The target is a glycoside hydrolase family 88 protein from Micromonospora chalcea.

Target sequence: MYAARWDEDRGELDRPGPWGTGNGWVVAGIARALRLAPEWPGPLRAELAGHAEEVLTACLAYRGADGLFPDVLDDPAAFREANTAQLLGYAALTGVADGWLPRSWYDVGADLLAAAGRRVDGYGRVTGVSGAPDFAAPGISPEAQACHLLGHAALRSAQDSLSPG

Starting minibinder sequence: MSELEEKAEVAAEIVEKYGSDEGFLVAAAYMIASFIKDEKLKEKVLELFMKELEKVLDEEDKEKVKEIFKKVLKKR

The predicted pose of the binder on its target:
Amino acid sequence: MYAARWDEDRGELDRPGPWGTGNGWVVAGIARALRLAPEWPGPLRAELAGHAEEVLTACLAYRGADGLFPDVLDDPAAFREANTAQLLGYAALTGVADGWLPRSWYDVGADLLAAAGRRVDGYGRVTGVSGAPDFAAPGISPEAQACHLLGHAALRSAQDSLSPG
Amino acid sequence: MSELEEKAEVAAEIVEKYGSDEGFLVAAAYMIASFIKDEKLKEKVLELFMKELEKVLDEEDKEKVKEIFKKVLKKR
């Protein structure tokens, strides 16, 4: 279930161990699919939701005191990667908003976005993210900026879903 | 350049040219295709995302995304 980067040139894993951003994208993608396909059969939707919650729970075991994750989840020496928190936060908050995650995930999702928000620089860029071209070193990326915006939209949606009026 | 780096570069280009939603779908699709074991489930999600992307991507970008997609789906 945990993913590692694959190095096509060497025919081996580029980073042995579970990759934080990779797991984040899988869960966030499931959250998006559930939102896009409300007409899918209930058993299929429940299977996807259960998988997403399982991966979320597993990834959270590696959250550090800064609220962020190592780039390789089980390597505490790996750099503190910010987009994993944004992706997991997006998935958690979307799950709460759409009703397939328990409400207890709201505080978890909000805290993840807040942790990533502490990495936003004076120009509004999310720093310390794994992205093209290297993925092995901290930087900035357009997809992390997209995740920042979408995470905060999911926060708004979850807040609205929990407010009686 | 690794396959992952190529996928990320394509996703970044899509974010810059089309926007956050489109780039998100491309990145998520690549990761789902790479890591989800259930082939039927994987194919269903990827078909959904491609259908959404086809509404906005031009033909060149559709082919670019599809080509990387095919590489991932042919992996064991």
């Amino acid at each position: 279930m945990y993913a590692a980067r694959w190095d096509e040139d060497r025919g081996e894993l580029d980073r042995p161990g579970p990759w934080g951003t990779g797991n984040g994208w899988v869960v966030a993608g499931i959250a998006r699919a559930l939102r896009l396909a409300p007409e899918w059969p209930g058993p299929l939707r429940a299977e996807l939701a259960g998988h997403a919650e399982e991966v979320l729970t597993a990834c959270l075991a590696y959250r550090g005191a800064d609220g962020l994750f190592p780039d390789v989840l089980d390597d505490p020496a790996a750099f503190r990667e910010a987009n994993t928190a944004q992706l997991l936060g997006y998935a958690a908050l979307t799950g709460v908003a759409d009703g397939w995650l328990p409400r207890s995930w709201y505080d978890v999702g909000a805290d993840l976005l807040a942790a990533a928000g502490r990495r936003v620089d004076g120009y509004g860029r999310v720093t310390g993210v794994s992205g093209a071209p290297d993925f092995a070193a901290p930087g900035i990326s357009p997809e992390a900026q997209a995740c920042h915006l979408l995470g905060h939209a999911a926060l708004r949606s979850a807040q609205d879903s929990l407010s009686p009026g | 350049m690794s396959e992952l780096e190529e996928k990320a570069e394509v996703a970044a280009e899509i974010v810059e040219k089309y926007g956050s939603d489109e780039g998100f779908l491309v990145a998520a699709a690549y990761m789902i295709a790479s890591f989800i074991k259930d082939e039927k489930l994987k194919e269903k999600v990827l078909e959904l995302f491609m259908k959404e992307l086809e509404k906005v991507l031009d033909e060149e970008d559709k082919e670019k995304v599809k080509e990387i997609f095919k590489k991932v789906l042919k992996k064991r």

All structures and binding outcomes here are computed predictions, not laboratory measurements.

## Mutant 1

Problem: Suppose Leu4 to Gln and Leu41 to Tyr are introduced into the starting binder, our first reference. What happens to predicted binding?

Solution: It weakens greatly, so the reference stays. Leu4 in helix 1 rests against target Trp19, and Leu41 in helix 3 against target Leu48. The mutant cannot be placed reliably. A polar amide or a bulky phenol may suit these greasy contacts poorly, but their effects cannot be separated.

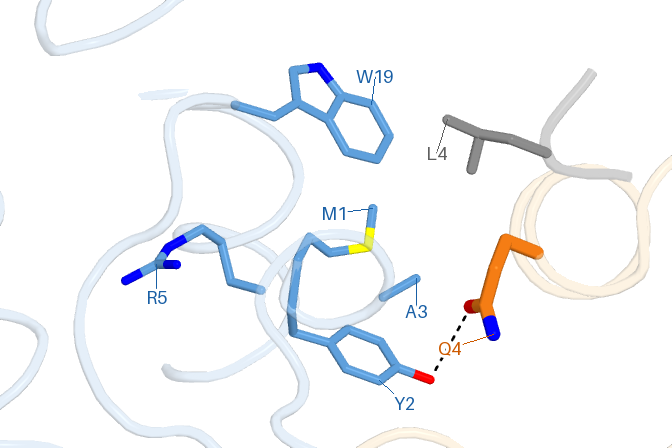
Binder Leu4 (gray) to Gln (orange), with target residues including Tyr2, Arg5 and Trp19 in blue. Only one of the repeated predictions is pictured each time, with dashes for its possible hydrogen bonds; the text follows the consensus of the predictions, so the two can differ.

## Mutant 2

Problem: If we introduce Lys44 to Glu and Lys75 to Arg, does predicted binding go down?

Solution: Yes, it drops sharply, and neither is kept. Lys44 in helix 3 lies along target Trp40 and Leu44, while loop residue Lys75 has no consistent partner. The mutant's placement is uncertain, but glutamate may bring its charge too near the surface that lysine's longer hydrocarbon chain covers.

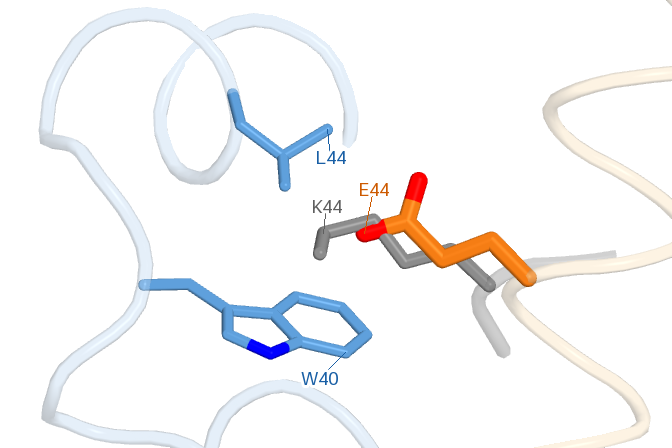
Lys44 to Glu, overlaid on the reference pose, with target Trp40 and Leu44.

## Mutant 3

Problem: Predict the effect of Glu5 to Gln and Val45 to Glu on complex formation.

Solution: It is predicted to be strongly disfavoured, and the reference stands. Glu5 in helix 1 contacts target Phe135, and Val45 in helix 3 grazes target Ala33 and Trp40. No dependable arrangement emerges for the mutant. A charge beside that nonpolar patch could be costly, though Gln5 may contribute.

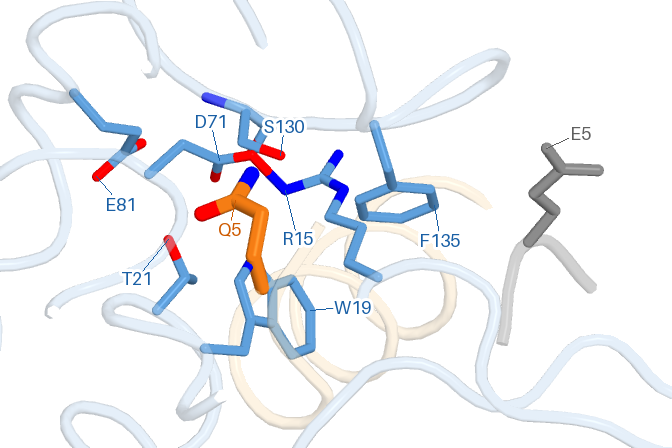
Glu5 to Gln, overlaid on the reference pose, with target residues including Trp19 and Phe135.

## Mutant 4

Problem: Do Leu48 to Phe and Lys75 to Tyr leave predicted binding better or worse than the reference?

Solution: Far worse, so both are dropped. Binder Leu48 in helix 3 nestles among target Ala33, Leu36, Ala37 and Trp40, whereas Lys75 makes no lasting contact. A rigid ring may not fit where leucine does, although the mutant's position is too uncertain to show this.

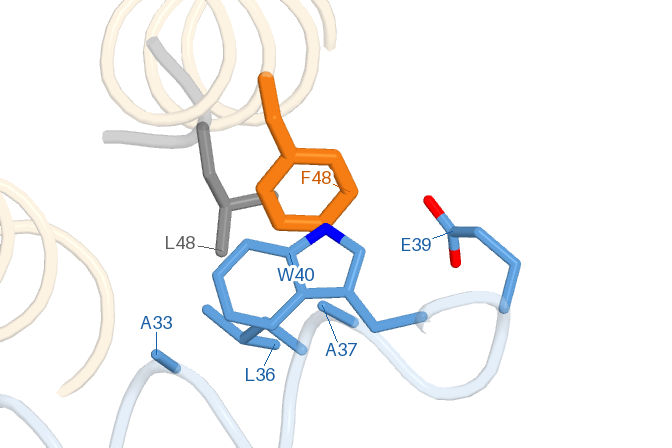
Leu48 to Phe, with target Ala33, Leu36, Ala37, Glu39 and Trp40.

## Mutant 5

Problem: What is the verdict on Gly23 to Phe with Met31 to His?

Solution: Favourable: predicted binding improves, and this becomes the reference. Both positions lie in helix 2. Gly23 has no regular partner, but Phe23 reaches target Trp25, Glu143 and Ala146. His31 keeps methionine's contact with target Trp25 and loses Trp19. Binder Ala28 and Val45 also settle against target Trp25 and Ala33, respectively. The added phenyl ring plausibly fills empty space, though neither substitution is tested alone.

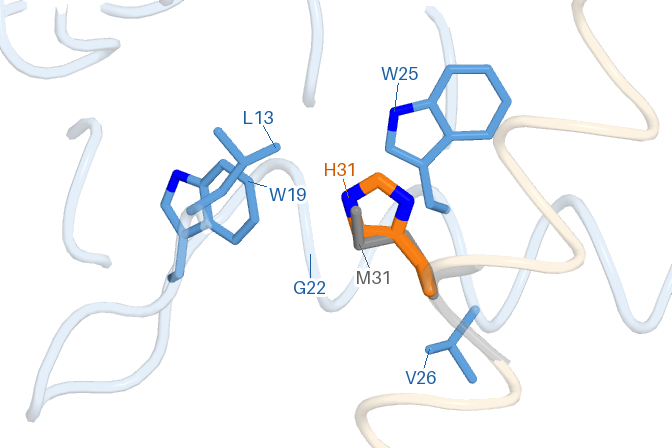
Met31 to His, with target residues including Trp19, Trp25 and Val26.

## Mutant 6

Problem: Should Glu3 to Leu with Arg76 to Asn be considered a downgrade from the reference?

Solution: No, it is a predicted upgrade, and both carry forward. Neither position 3 in helix 1 nor position 76 at the binder's tail engages the target steadily, before or after. The contacts do not explain the gain.

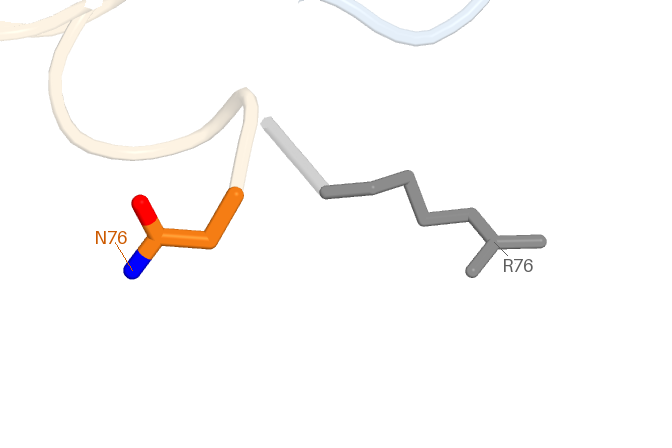
Arg76 to Asn, with the old binder overlaid on the new pose and no target residue near enough to draw.

## Mutant 7

Problem: Suppose the binder receives Phe24 to Leu and Leu48 to Trp. How would binding be expected to respond?

Solution: It would probably weaken severely, so the reference stays. Phe24 in helix 2 sits among target Trp25, Ala28, Arg32, Tyr90 and Leu150, while binder Leu48 fits beside target Leu36 and Trp40. With no trustworthy model of the mutant complex, we can only infer that leucine underfills the first site, tryptophan crowds the second, or both.

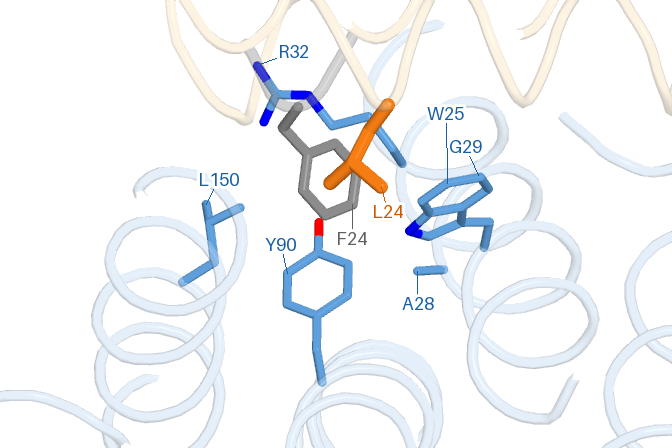
Phe24 to Leu, with target residues including Trp25, Arg32, Tyr90 and Leu150.

## Mutant 8

Problem: If we introduce Ser2 to Thr and Asp21 to Glu, does predicted binding fall?

Solution: No, it holds about steady, and neither is adopted. Glu21 in helix 2 preserves aspartate's salt bridge to target Arg32 and reaches target Leu150. Thr2, unlike serine, brushes target Glu8 and Asp9, and binder Lys7 gains a salt bridge to target Glu143. These additions bring no evident benefit.

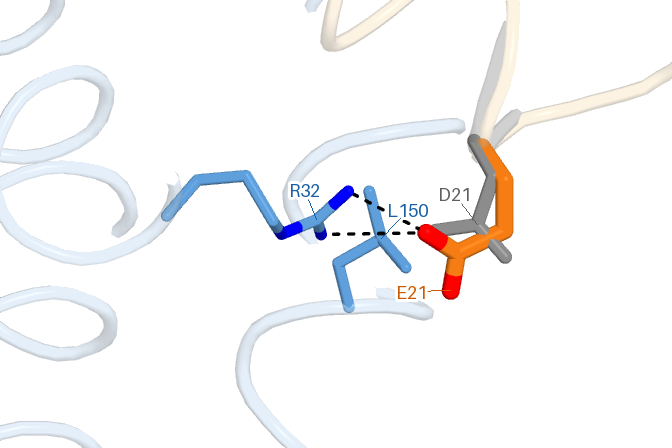
Asp21 to Glu, with target Arg32 and Leu150.

## Mutant 9

Problem: Predict how Ile32 to Leu and Lys75 to Ser affect complex formation.

Solution: It is predicted to be favoured, giving a new reference. In helix 2, Leu32 retains isoleucine's contact with target Gly29 and adds Ile30. Position 75 trades glancing contacts with target Trp6 and Glu8 for one with Arg5. The binder shifts, its Ser20 leaving target Leu150 and its Val45 leaving target Trp40. Leucine's branching may fit the target helix better, but Ser75 could share the credit.

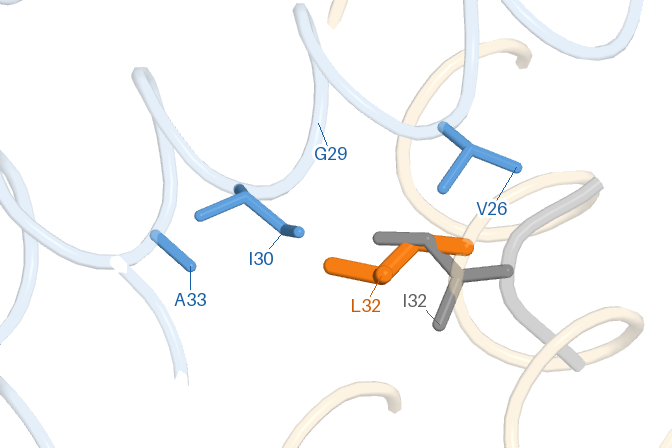
Ile32 to Leu, with target Val26, Gly29, Ile30 and Ala33.

## Mutant 10

Problem: Is predicted binding better or worse with Met1 to Phe and Leu25 to Met?

Solution: Neither; it looks about equal, and the reference stands. Phe1 loses methionine's faint contact with target Arg10. Leu25 in helix 2 leans on target Arg32, whereas Met25 only skims Arg32 and Leu36, suggesting that close packing here is dispensable.

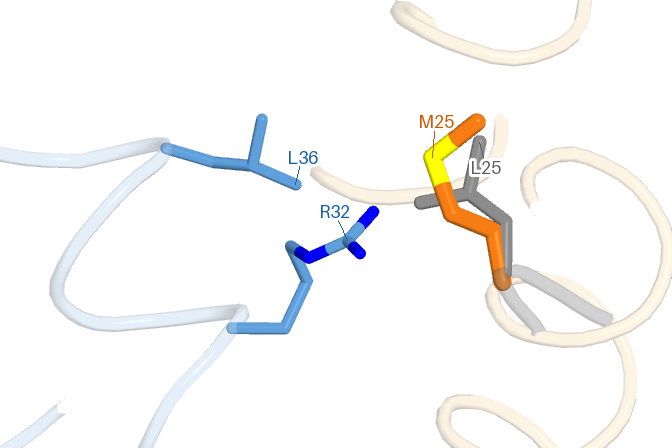
Leu25 to Met, with target Arg32 and Leu36.

## Mutant 11

Problem: What is the verdict on Met1 to Asp with Ala28 to His?

Solution: Unfavourable, with weaker predicted binding, so neither is kept. Asp1 loses the light touch on target Arg10. Binder Ala28 in helix 2 meets target Trp25; histidine also reaches target Ala28, Gly29 and Arg32, hydrogen bonding to the Gly29 backbone. However, the binder moves, and its Phe24 exchanges target Ala28 and Arg32 for Cys147. The larger side chain may be displacing a well-seated neighbour.

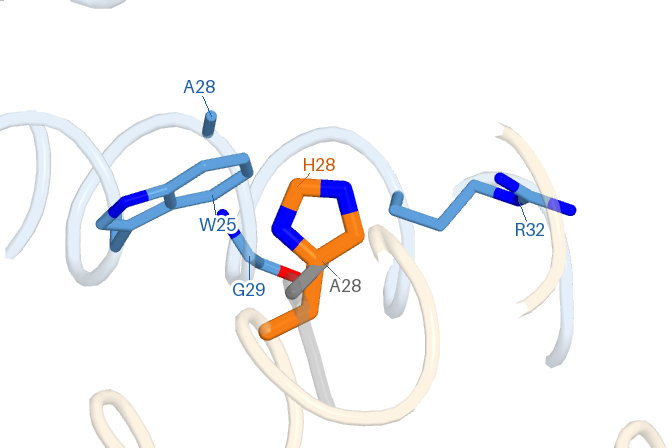
Binder Ala28 to His, with target Trp25, Ala28, Gly29 and Arg32.

## Mutant 12

Problem: Does Leu4 to Gln with Glu52 to Leu count as a downgrade?

Solution: Yes, a large predicted downgrade, and it is discarded. Leu4 now contacts target Trp19 and Phe135, and Glu52 in helix 3 lies against target Leu36. The mutant finds no convincing placement. Both mutants containing Gln4 fare badly, suggesting that these aromatic rings prefer a hydrophobic partner, though each carries another substitution.

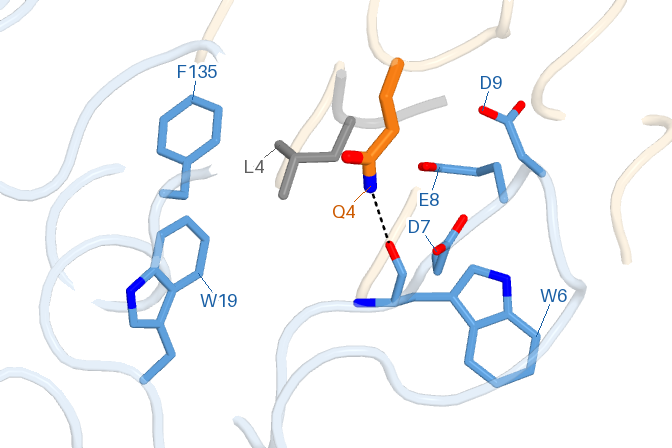
Leu4 to Gln, with target residues including Trp6, Trp19 and Phe135.

## Mutant 13

Problem: Suppose we introduce Glu5 to Arg and Phe35 to Met. What happens to predicted binding?

Solution: Probably little at all, and the reference remains. Glu5 now only grazes target Arg10 and Pro133. Arg5 rests on Pro133, hydrogen bonds to its backbone and forms a salt bridge with target Asp134. Met35 in helix 2 keeps phenylalanine's contacts with target Tyr2 and Val26. The new polar bonds may merely repay the cost of shedding water.

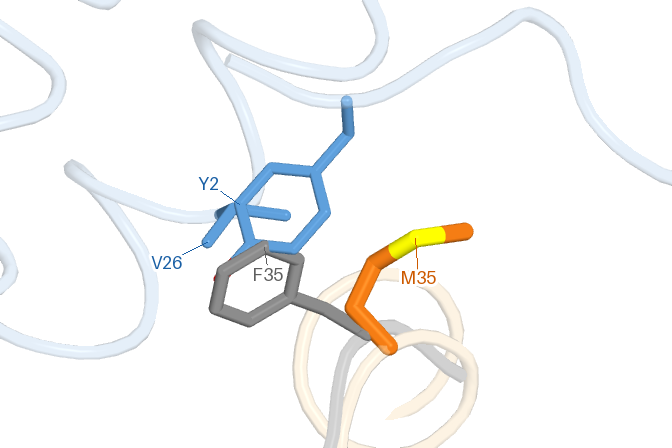
Phe35 to Met, with target Tyr2 and Val26.

## Mutant 14

Problem: With His31 to Asn and Leu41 to Gln, does predicted binding go down?

Solution: Yes, steeply, and both are rejected. In the current reference, His31 hydrogen bonds to target Tyr2 and sits against Tyr2, Trp19 and Trp25; Asn31 retains only Trp25. Leu41 contacts target Leu44, but Gln41 disengages, and binder Lys44 loses that leucine too. Poorer coverage of either the aromatic cluster or the nonpolar patch could be responsible.

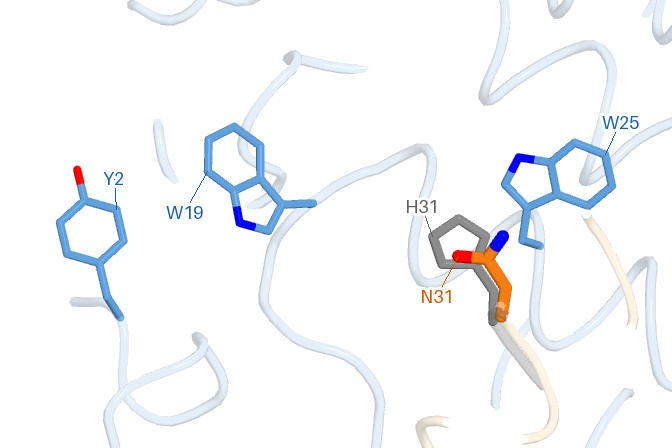
His31 to Asn, with target Tyr2, Trp19 and Trp25.

## Mutant 15

Problem: Predict the effect of Phe23 to Arg and Lys44 to Thr on complex formation.

Solution: It is predicted to be disfavoured, so the reference holds. Arg23 keeps target Glu143 and Ala146 but swaps Trp25 for Pro142. Thr44 keeps target Trp40 but loses Leu44. The binder shifts, bringing its Phe24 against target Cys147. Losing ring-to-ring packing, lysine's reach, or both may explain the decline.

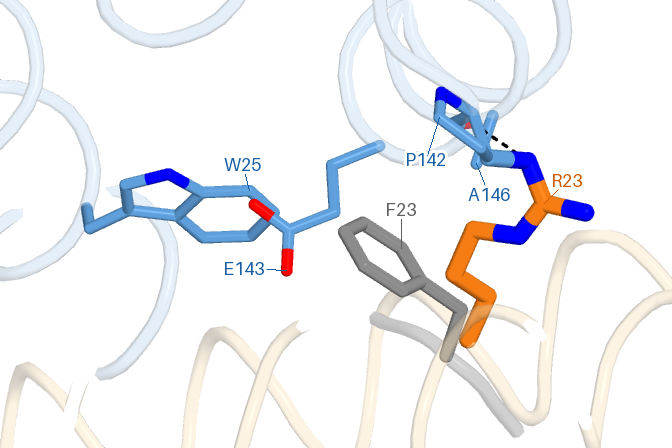
Phe23 to Arg, with target Trp25, Pro142, Glu143 and Ala146.

## Mutant 16

Problem: Do Leu32 to Met and Phe35 to Ala leave predicted binding better or worse?

Solution: Neither; it is about level, and the reference is retained. Met32 keeps target Gly29 and Ile30 and adds Ala33, while Ala35 loses target Tyr2 and scarcely reaches Val26. Either the ring at 35 matters little or methionine compensates for its loss.

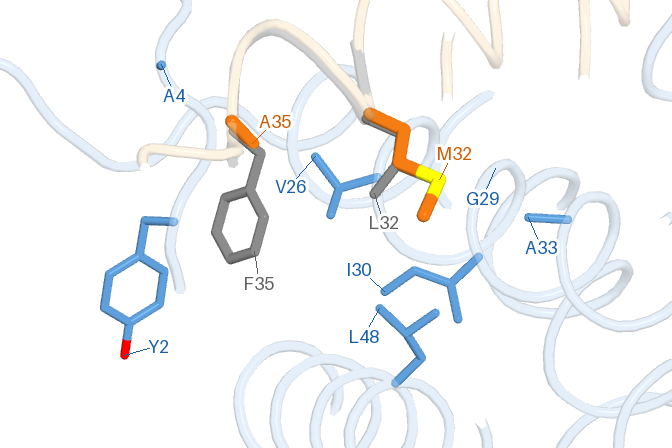
Leu32 to Met and Phe35 to Ala, with target residues including Tyr2, Val26, Gly29, Ile30 and Ala33.

## What the predictions favour

The best design is mutant 9, predicted to bind far better than the start, with a confidently modelled interface. It carries Glu3 to Leu, Gly23 to Phe, Met31 to His, Ile32 to Leu, Lys75 to Ser and Arg76 to Asn.

Final sequence: MSLLEEKAEVAAEIVEKYGSDEFFLVAAAYHLASFIKDEKLKEKVLELFMKELEKVLDEEDKEKVKEIFKKVLKSN

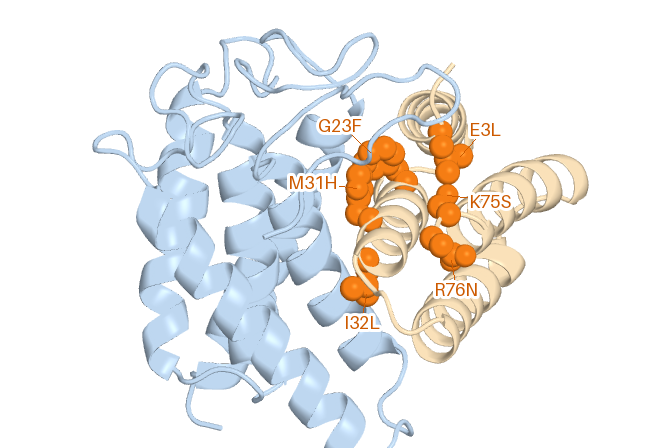
The final complex, with the target pale blue, the binder pale orange and side chains that differ from the start as orange spheres.

Because substitutions come in pairs, each position's preference is an inference. In binder helix 2, the predictions favour surrounding target Trp25 with rings at Phe23, Phe24 and His31 while keeping Ala28 small. Leucine or methionine suits position 32 against target Gly29 and Ile30, and either acidic residue at 21 pairs with target Arg32. Positions 25 and 35 appear more forgiving.

On the flanks, the predictions favour binder Leu4 against target Trp19 and Phe135, binder Leu41 and Lys44 over target Leu44, and binder Leu48 beside target Leu36 and Trp40. They argue against glutamine at binder positions 4 or 41, shorter polar residues at 31 or 44, charge at 23 or 45, and bulky rings at 28 or 48. Extra hydrogen bonds and salt bridges bring no predicted gain in these mutants; this target appears chiefly to want well-fitted aromatic and nonpolar packing.